The surface covered by this binder has two neighbouring parts: a helical stretch with charged side chains and exposed tyrosines, and a set of glycine-rich loops bordered by acidic and hydrophobic residues. It belongs to a bacterial Knr4/Smi1-like domain-containing protein, and the binder was an 87-residue miniprotein. All structures and effects described here come from a structure prediction model rather than measurement, so real binding may differ.

Target sequence: MNRYELETLYTLNDPATSQAIKMLPLKWHSSYSSYIQFLELSNGLFGDEITLLEAEDIQQRNIDYEVQEYLPNFLMIGDNGGGIAILMDNKEQNIFAVGMGVMSEDSLEKISSSLEEFLLVKKGMFNY

Starting binder: MNKRRIKEIFRKLLDQEIAARRALREKGNVELLRPSKGRPSYFAAAGQALNAGDKEAAIEYAEKLLAETDDPEIREGLRELIAYLRQ

Structure prediction before any mutation:
């Protein structure tokens, strides 16, 4: 996945600064590495179907929704602009959806096997 | 009304919900953020209804949001959305 591929589908930002990435938890470089690699291409993005979070917002957004209290092995990386959160798991970095008012494992649905597949093949589209 | 305008309205609603969640957290009322303890998120319910194509439910939750929102710009967006869904 590269920046040129993303630009055909999404509105991108400048890449996240090294400082912004450095401020993220050290564990994320292994547990959520595909999100970190994405930030090196674009600091978040806006699409017709989804928005991905900027490096500066993601820690607070996960705190705001208490994501790790209910879903300790997941990171909220964005949303669909309509009450559905987009998450990544910390083992295989699969992509999931969940209602933002129902942050629970019972409500999780796997929507892609990778961030690259989700963004480039599925183009941010999913059923929930 | 188009898809982009709907997302603009929902971005403002999301910002409002985030501010409310932060206020509850700052006051130590974190139990009210949890679904089993707090009031349902009409923002999330409206969004899920719209995503499922359930216009009647989306209208119902948008009206509930309108009743609890004071921001004139957000209120106008909700009225536009409700009118759109009724046609």
């Amino acid at each position: 996945m590269n920046r040129y591929e993303l630009e055909t589908l999404y509105t991108l930002n400048d890449p996240a600064t090294s400082q912004a990435i450095k401020m993220l938890p050290l564990k994320w470089h292994s547990s959520y590495s595909s999100y970190i690699q994405f930030l090196e291409l674009s600091n978040g993005l806006f699409g017709d179907e989804i928005t991905l979070l900027e490096a500066e917002d993601i820690q607070q957004r996960n705190i705001d929704y208490e994501v790790q209290e209910y879903l300790p092995n997941f990171l909220m990386i964005g949303d669909n602009g309509g009450g559905i959160a987009i998450l990544m798991d910390n083992k295989e970095q699969n992509i999931f959806a969940v209602g933002m008012g129902v942050m629970s494992e019972d409500s999780l649905e796997k929507i892609s096997s990778s961030l690259e597949e989700f963004l480039l093949v599925k183009k941010g589209m999913f059923n929930y | 009304m188009n898809k982009r305008r709907i997302k603009e309205i929902f971005r403002k609603l999301l910002d409002q919900e985030i501010a409310a969640r932060r206020a509850l957290r700052e006051k130590g009322n974190v139990e009210l953020l949890r679904p089993s303890k707090g009031r349902p998120s009409y923002f999330a319910a409206a969004g899920q209804a719209l995503n499922a194509g359930d216009k009647e439910a989306a209208i119902e939750y948008a009206e509930k949001l309108l009743a609890e929102t004071d921001d004139p710009e957000i209120r106008e967006g909700l009225r536009e959305l409700i009118a759109y869904l009724r046609q």

The binder's first helix ran from target Glu49 to the helical stretch around Asp64 and Tyr65. A binder loop passed target Glu66 and Tyr70, and the second helix lay over target Gly83, Ile84 and Met100. Each variant was compared with its parent, the best design up to that point.

The first variant had histidine in place of Asn51, a second-helix residue that hydrogen-bonded to the backbone of target Tyr128. The predicted effect was strongly positive. His51 rested against target Ile84, Phe126 and Tyr128 and hydrogen-bonded to the Phe126 backbone. A flat ring with polar nitrogens probably suited this corner because it could cover hydrophobic surface while still pairing with the main chain. His51 was carried forward.

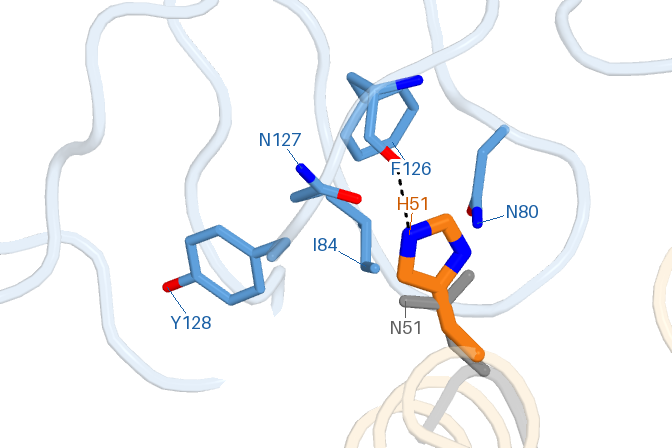
Histidine (orange) in place of binder Asn51 (gray), with target residues including Ile84, Phe126 and Tyr128 in blue. Here and below, any dashes link polar atoms that lie close in one sampled model; only those that persist from model to model count as bonds in the text.

Next came lysine in place of Arg11 and serine in place of His51. Arg11, on the first helix, hydrogen-bonded to target Thr51 and sat near the like-charged target Arg61, while His51 occupied its hydrophobic corner. The pair had a large negative predicted effect, and the binder could no longer be placed reliably. Serine is presumably too small to replace the ring's packing, though the lysine may share the blame.

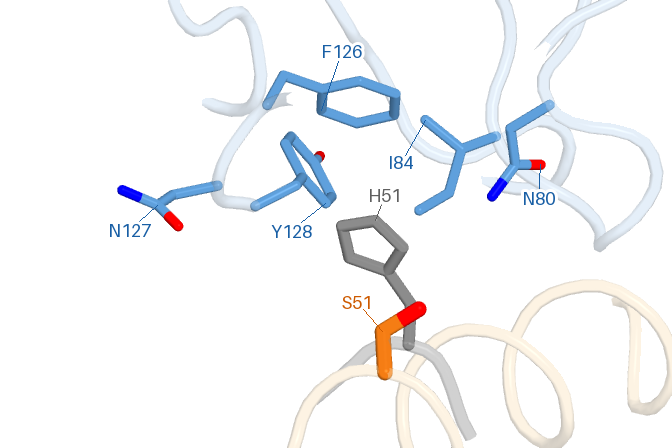
Serine in place of His51, laid onto the parent's pose beside target Ile84, Phe126 and Tyr128.

Lysine in place of Arg11 was also combined with phenylalanine in place of Ala44, whose methyl group met target Met100 from the second helix. The predicted effect was sharply negative, with no dependable bound arrangement. A phenyl ring may not fit where alanine sat, but the lysine, shared with the previous variant, could equally account for both losses.

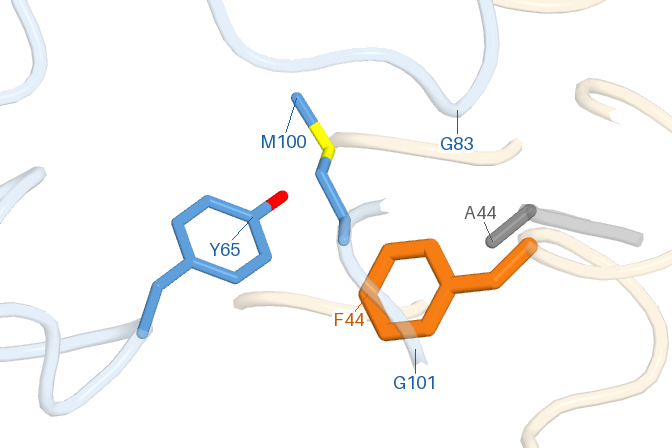
Phenylalanine in place of Ala44, near target Tyr65, Gly83, Met100 and Gly101.

Another variant put tyrosine in place of Ile18, which leaned on target Arg61 from the first helix. Its predicted effect was strongly negative. The tyrosine touched target Arg61, Asp64 and Tyr65, but binder Lys7 lost its hydrogen bond to the backbone of target Asn80. The bulkier ring may have shifted the helix at a cost to contacts farther along.

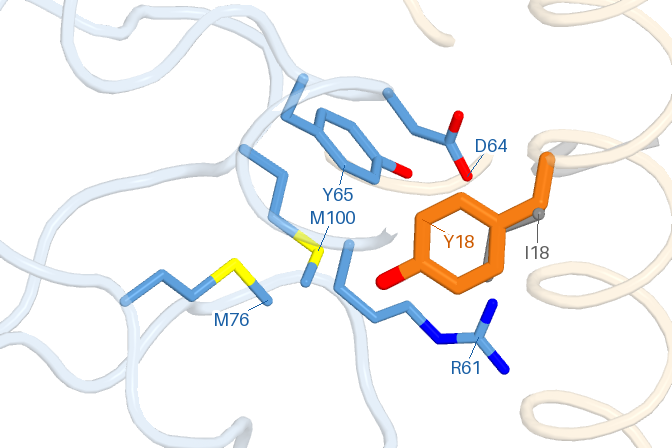
Tyrosine in place of Ile18, with target Arg61, Asp64 and Tyr65.

Leucine in place of Ile18 came together with valine in place of Arg25. That first-helix arginine hydrogen-bonded to the backbone of target Ile63 and formed a salt bridge with target Asp64. The predicted effect was negative by a wide margin. Leu18 lay against target Asp64 and Tyr65 instead of Arg61, Val25 made no lasting contact, and binder Glu17 lost its hydrogen bond to target Tyr65. The missing polar interactions plausibly mattered, though the substitutions' shares could not be separated.

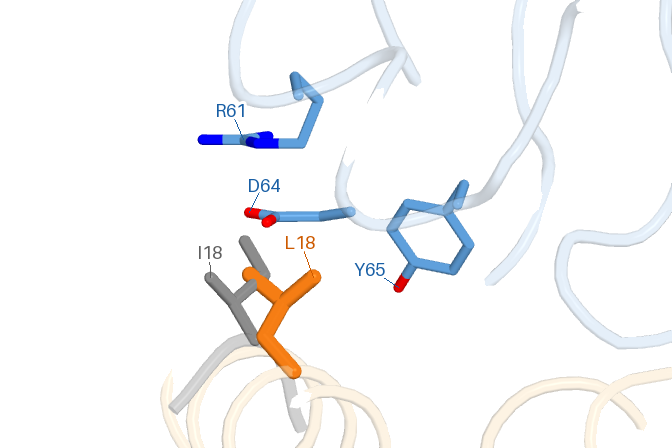
Leucine in place of Ile18, beside target Arg61, Asp64 and Tyr65.

Isoleucine in place of Phe10 changed a first-helix residue that lay on target Gly82. The predicted effect was heavily negative, and the model found no convincing complex. Glycine leaves its backbone exposed, and a flat aromatic ring probably covers such a surface better than a branched side chain can.

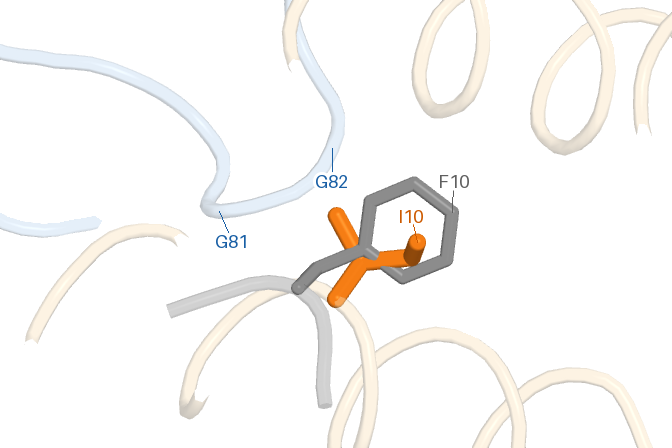
Isoleucine in place of Phe10, next to target Gly81 and Gly82.

The next variant carried histidine in place of Arg22 and valine in place of Pro35. Arg22, on the first helix, pressed against target Asp64 and formed a salt bridge with it; Pro35, in the loop, only grazed target Tyr70 and Gly101. Together the substitutions had a large negative predicted effect, leaving the binder's position uncertain. A shorter, mostly uncharged histidine would give up the salt bridge, and removing proline could loosen the loop. Either might explain the result.

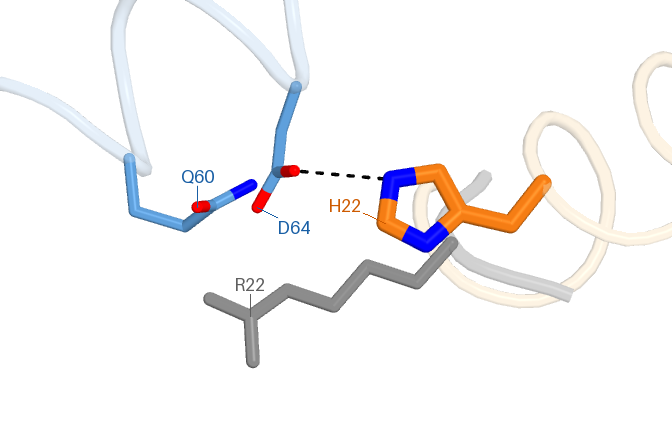
Histidine in place of Arg22, near target Gln60 and Asp64.

Arginine in place of Lys7 was paired with tyrosine in place of Phe43. Lys7 hydrogen-bonded from the first helix to the backbone of target Asn80, and Phe43 rested on target Gly83 and Met100 from the second. The predicted effect was positive. Arg7 lay against target Phe46 and Gly81 and hydrogen-bonded to Thr51 and the backbones of Gly47 and Asp48. Tyr43 kept the old packing and added a hydrogen bond to the Gly83 backbone. Arginine's broad guanidinium group and tyrosine's hydroxyl both seem suited to exposed loop backbone, although neither was tested alone. This variant, which retained His51, became the parent.

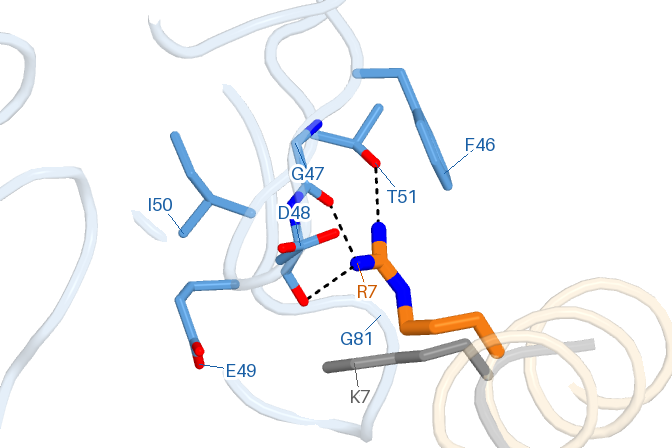
Arginine in place of Lys7, among target Phe46, Gly47, Asp48, Thr51 and Gly81.

On this parent, leucine in place of Ile18 was tried by itself, with the isoleucine still touching target Arg61. The predicted effect proved strongly negative. Leu18 spread across target Arg61, Asp64 and Tyr65, while binder Arg11 came close to target Arg61. Repulsion between the arginines may have contributed, but an earlier parent had tolerated that proximity.

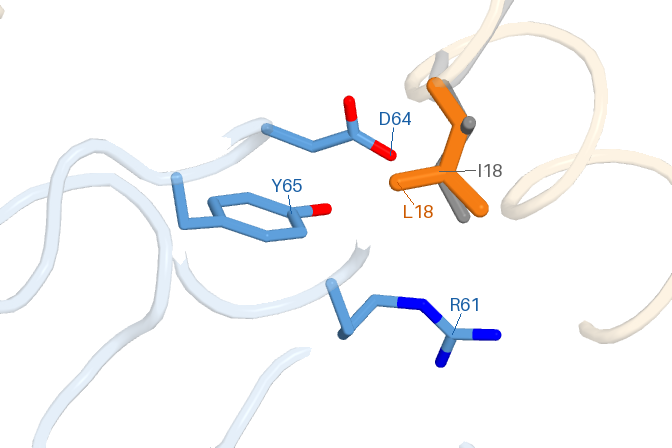
Leucine in place of Ile18, facing target Arg61, Asp64 and Tyr65.

Tyrosine in place of Arg7 altered the residue that bridged target Gly47, Asp48 and Thr51 and lay on Phe46 and Gly81. A large negative predicted effect followed, with no trustworthy placement of the binder. A rigid, neutral ring probably could not reproduce arginine's hydrogen bonding in this acidic loop.

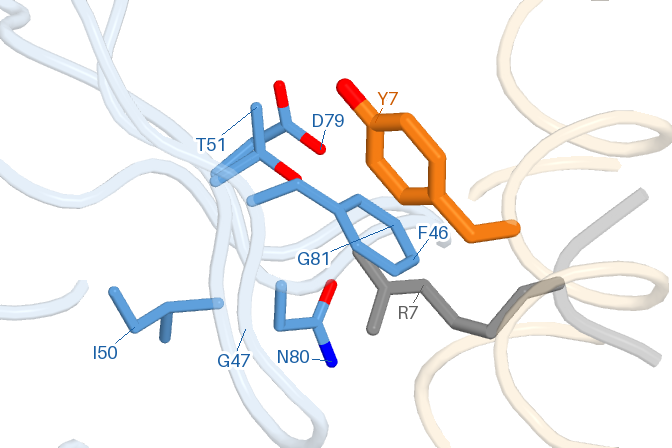
Tyrosine in place of Arg7, near target Phe46, Gly47, Thr51 and Gly81.

Glutamate in place of Pro35 changed a loop residue that now sat against target Tyr70. The predicted effect was severely negative, and the bound arrangement became unreliable. As with the earlier valine, losing proline's ring may have cost both loop rigidity and a compact contact with the tyrosine.

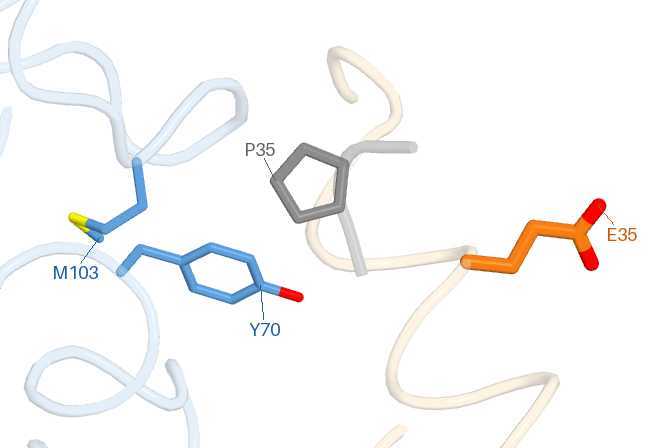
Glutamate in place of Pro35, laid onto the parent's pose near target Tyr70 and Met103.

Histidine in place of Lys37, in the loop, was combined with asparagine in place of Tyr42, in the second helix. Neither original residue touched the target consistently. The predicted effect was strongly negative. The new residues made no stable contact either, so the interface offered no explanation; an effect on the binder's own fold is possible.

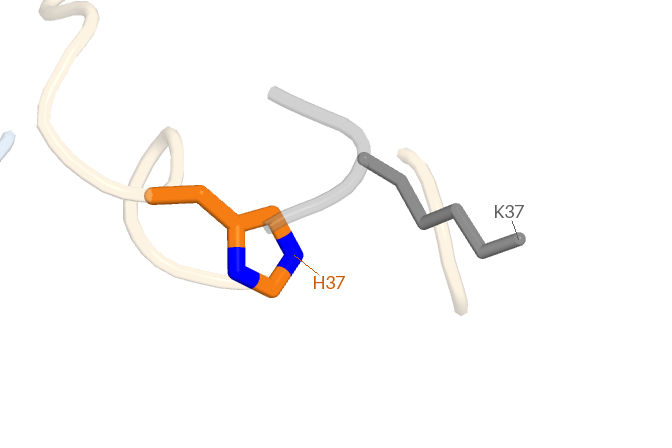
Histidine in place of Lys37, with the parent laid onto the new pose and no target residue close enough to draw.

Leucine in place of Ile18, the neighbour of target Arg61, appeared again alongside leucine in place of Asn29, a loop residue with no regular target contact. The predicted effect was about neutral. Leu18 touched target Arg61, Asp64 and Tyr65, Leu29 stayed unengaged, and the backbone hydrogen bond between binder Gln48 and target Gly82 disappeared. These contacts do not explain why Leu18 was tolerated here but costly alone. The parent was kept.

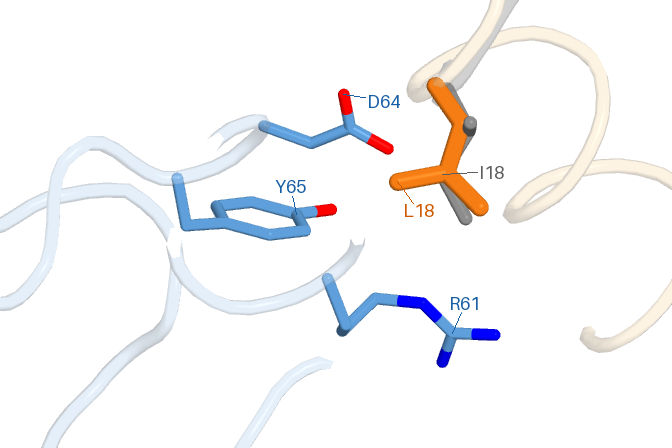
Leucine in place of Ile18, shown with target Arg61, Asp64 and Tyr65.

Leucine in place of the noncontacting Asn29 was then tested separately, and its predicted effect was also roughly neutral. Leu29 found no partner on the target. Binder Leu33 lost its contact with target Glu66 and binder Gln48 its bond to target Gly82, suggesting that neither interaction was essential. The substitution was not retained.

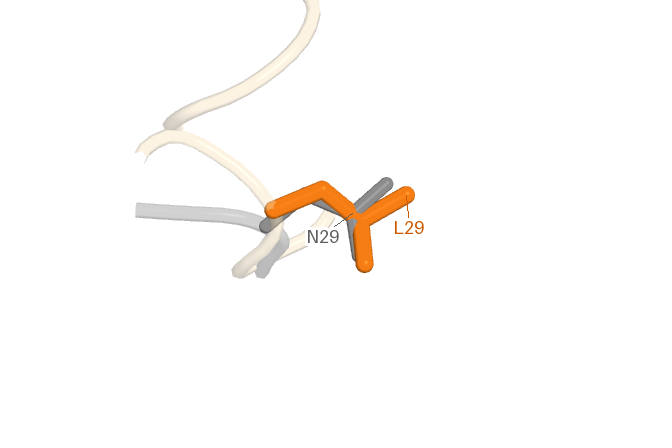
Leucine in place of Asn29, with no target residue near enough to show.

Serine in place of Ala23 changed a first-helix position without a persistent target contact. The predicted effect was negligible, and the parent stayed. Serine did not engage the target either, so one small side chain apparently served about as well as the other.

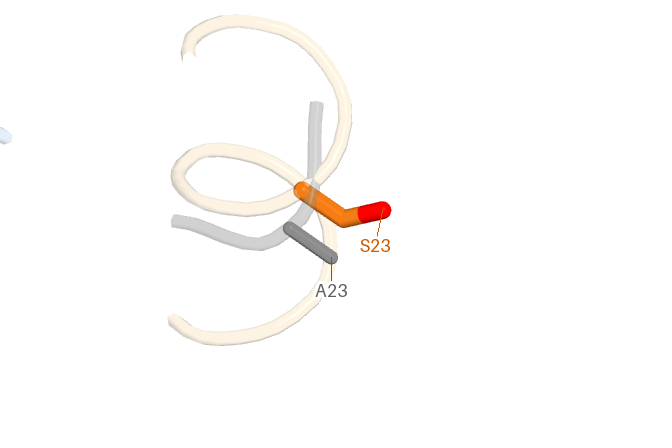
Serine in place of Ala23, with no target residue within drawing range.

Leucine in place of Tyr43 came with valine in place of Thr69. Tyr43 covered target Gly83 and Met100 and hydrogen-bonded to the Gly83 backbone, whereas Thr69 sat in a binder loop with no settled target contact. The predicted effect was very negative, and no reliable complex emerged. Losing the ring and its hydroxyl is a plausible cause, although the valine cannot be ruled out.

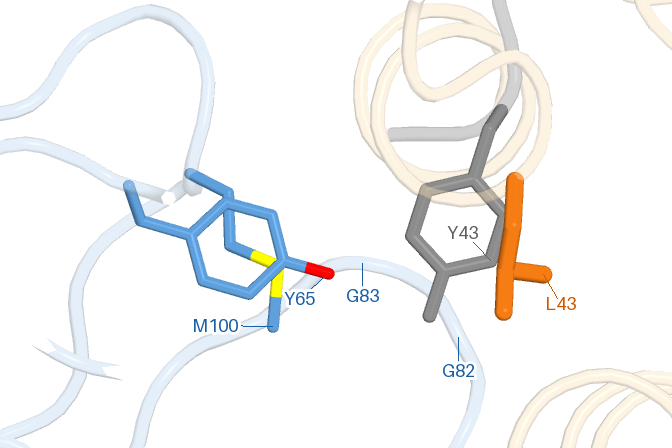
Leucine in place of Tyr43, near target Tyr65, Gly82, Gly83 and Met100.

Histidine in place of Arg25 replaced a side chain that lay on target Ile63 and hydrogen-bonded to the backbones of Ile63 and Asp64. The predicted effect was essentially neutral. His25 rested on target Asp64 without those bonds, and binder Leu33 lost contact with target Glu66. The ring's packing may have compensated, or this edge of the interface may have contributed little. The parent was unchanged.

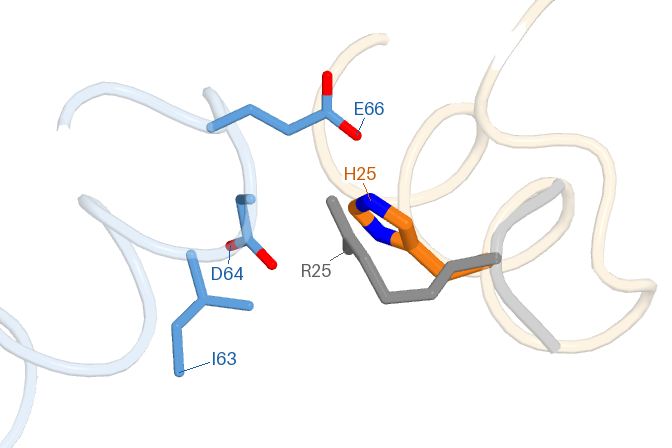
Histidine in place of Arg25, beside target Ile63, Asp64 and Glu66.

The best design overall carried arginine in place of Lys7, tyrosine in place of Phe43 and histidine in place of Asn51. Relative to the start, their combined predicted effect was strongly positive, and the interface was modelled with confidence.

Final binder: MNKRRIREIFRKLLDQEIAARRALREKGNVELLRPSKGRPSYYAAAGQALHAGDKEAAIEYAEKLLAETDDPEIREGLRELIAYLRQ

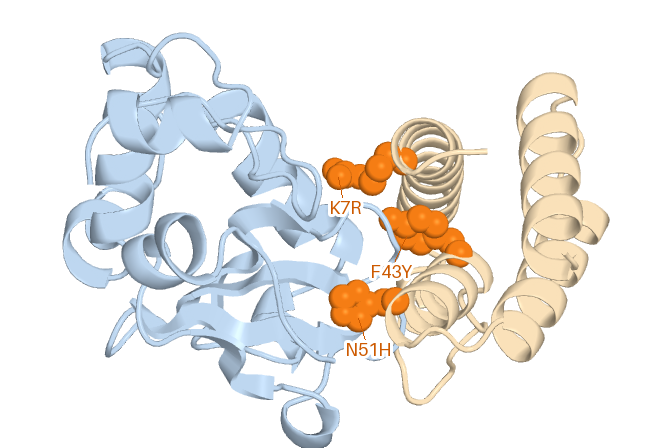
The final complex, with the target pale blue, the binder pale orange and the side chains that differ from the start as orange spheres.

Against this target, the predictions favor side chains that combine packing with hydrogen bonds to exposed backbone. On the binder, that means arginine at position 7 for the target loop around Gly47, tyrosine at 43 for target Gly83 and Met100, and histidine at 51 for target Ile84, Phe126 and Tyr128. Only the histidine's gain was shown in isolation. The predictions also favor a flat Phe10 over target Gly82, a branched Ile18 against target Arg61 and a rigid Pro35 beside target Tyr70.

They argue against tyrosine at binder position 7 or 18, isoleucine at 10 and glutamate at 35, while leucine at 18 was neutral at best. Keeping binder Arg11, a small Ala44 and the salt-bridging Arg22 looks prudent, as does keeping Lys37 and Tyr42 despite their lack of contacts, though all were changed only in pairs. Binder positions 23, 25 and 29 tolerated serine, histidine and leucine respectively, with no clear predicted gain.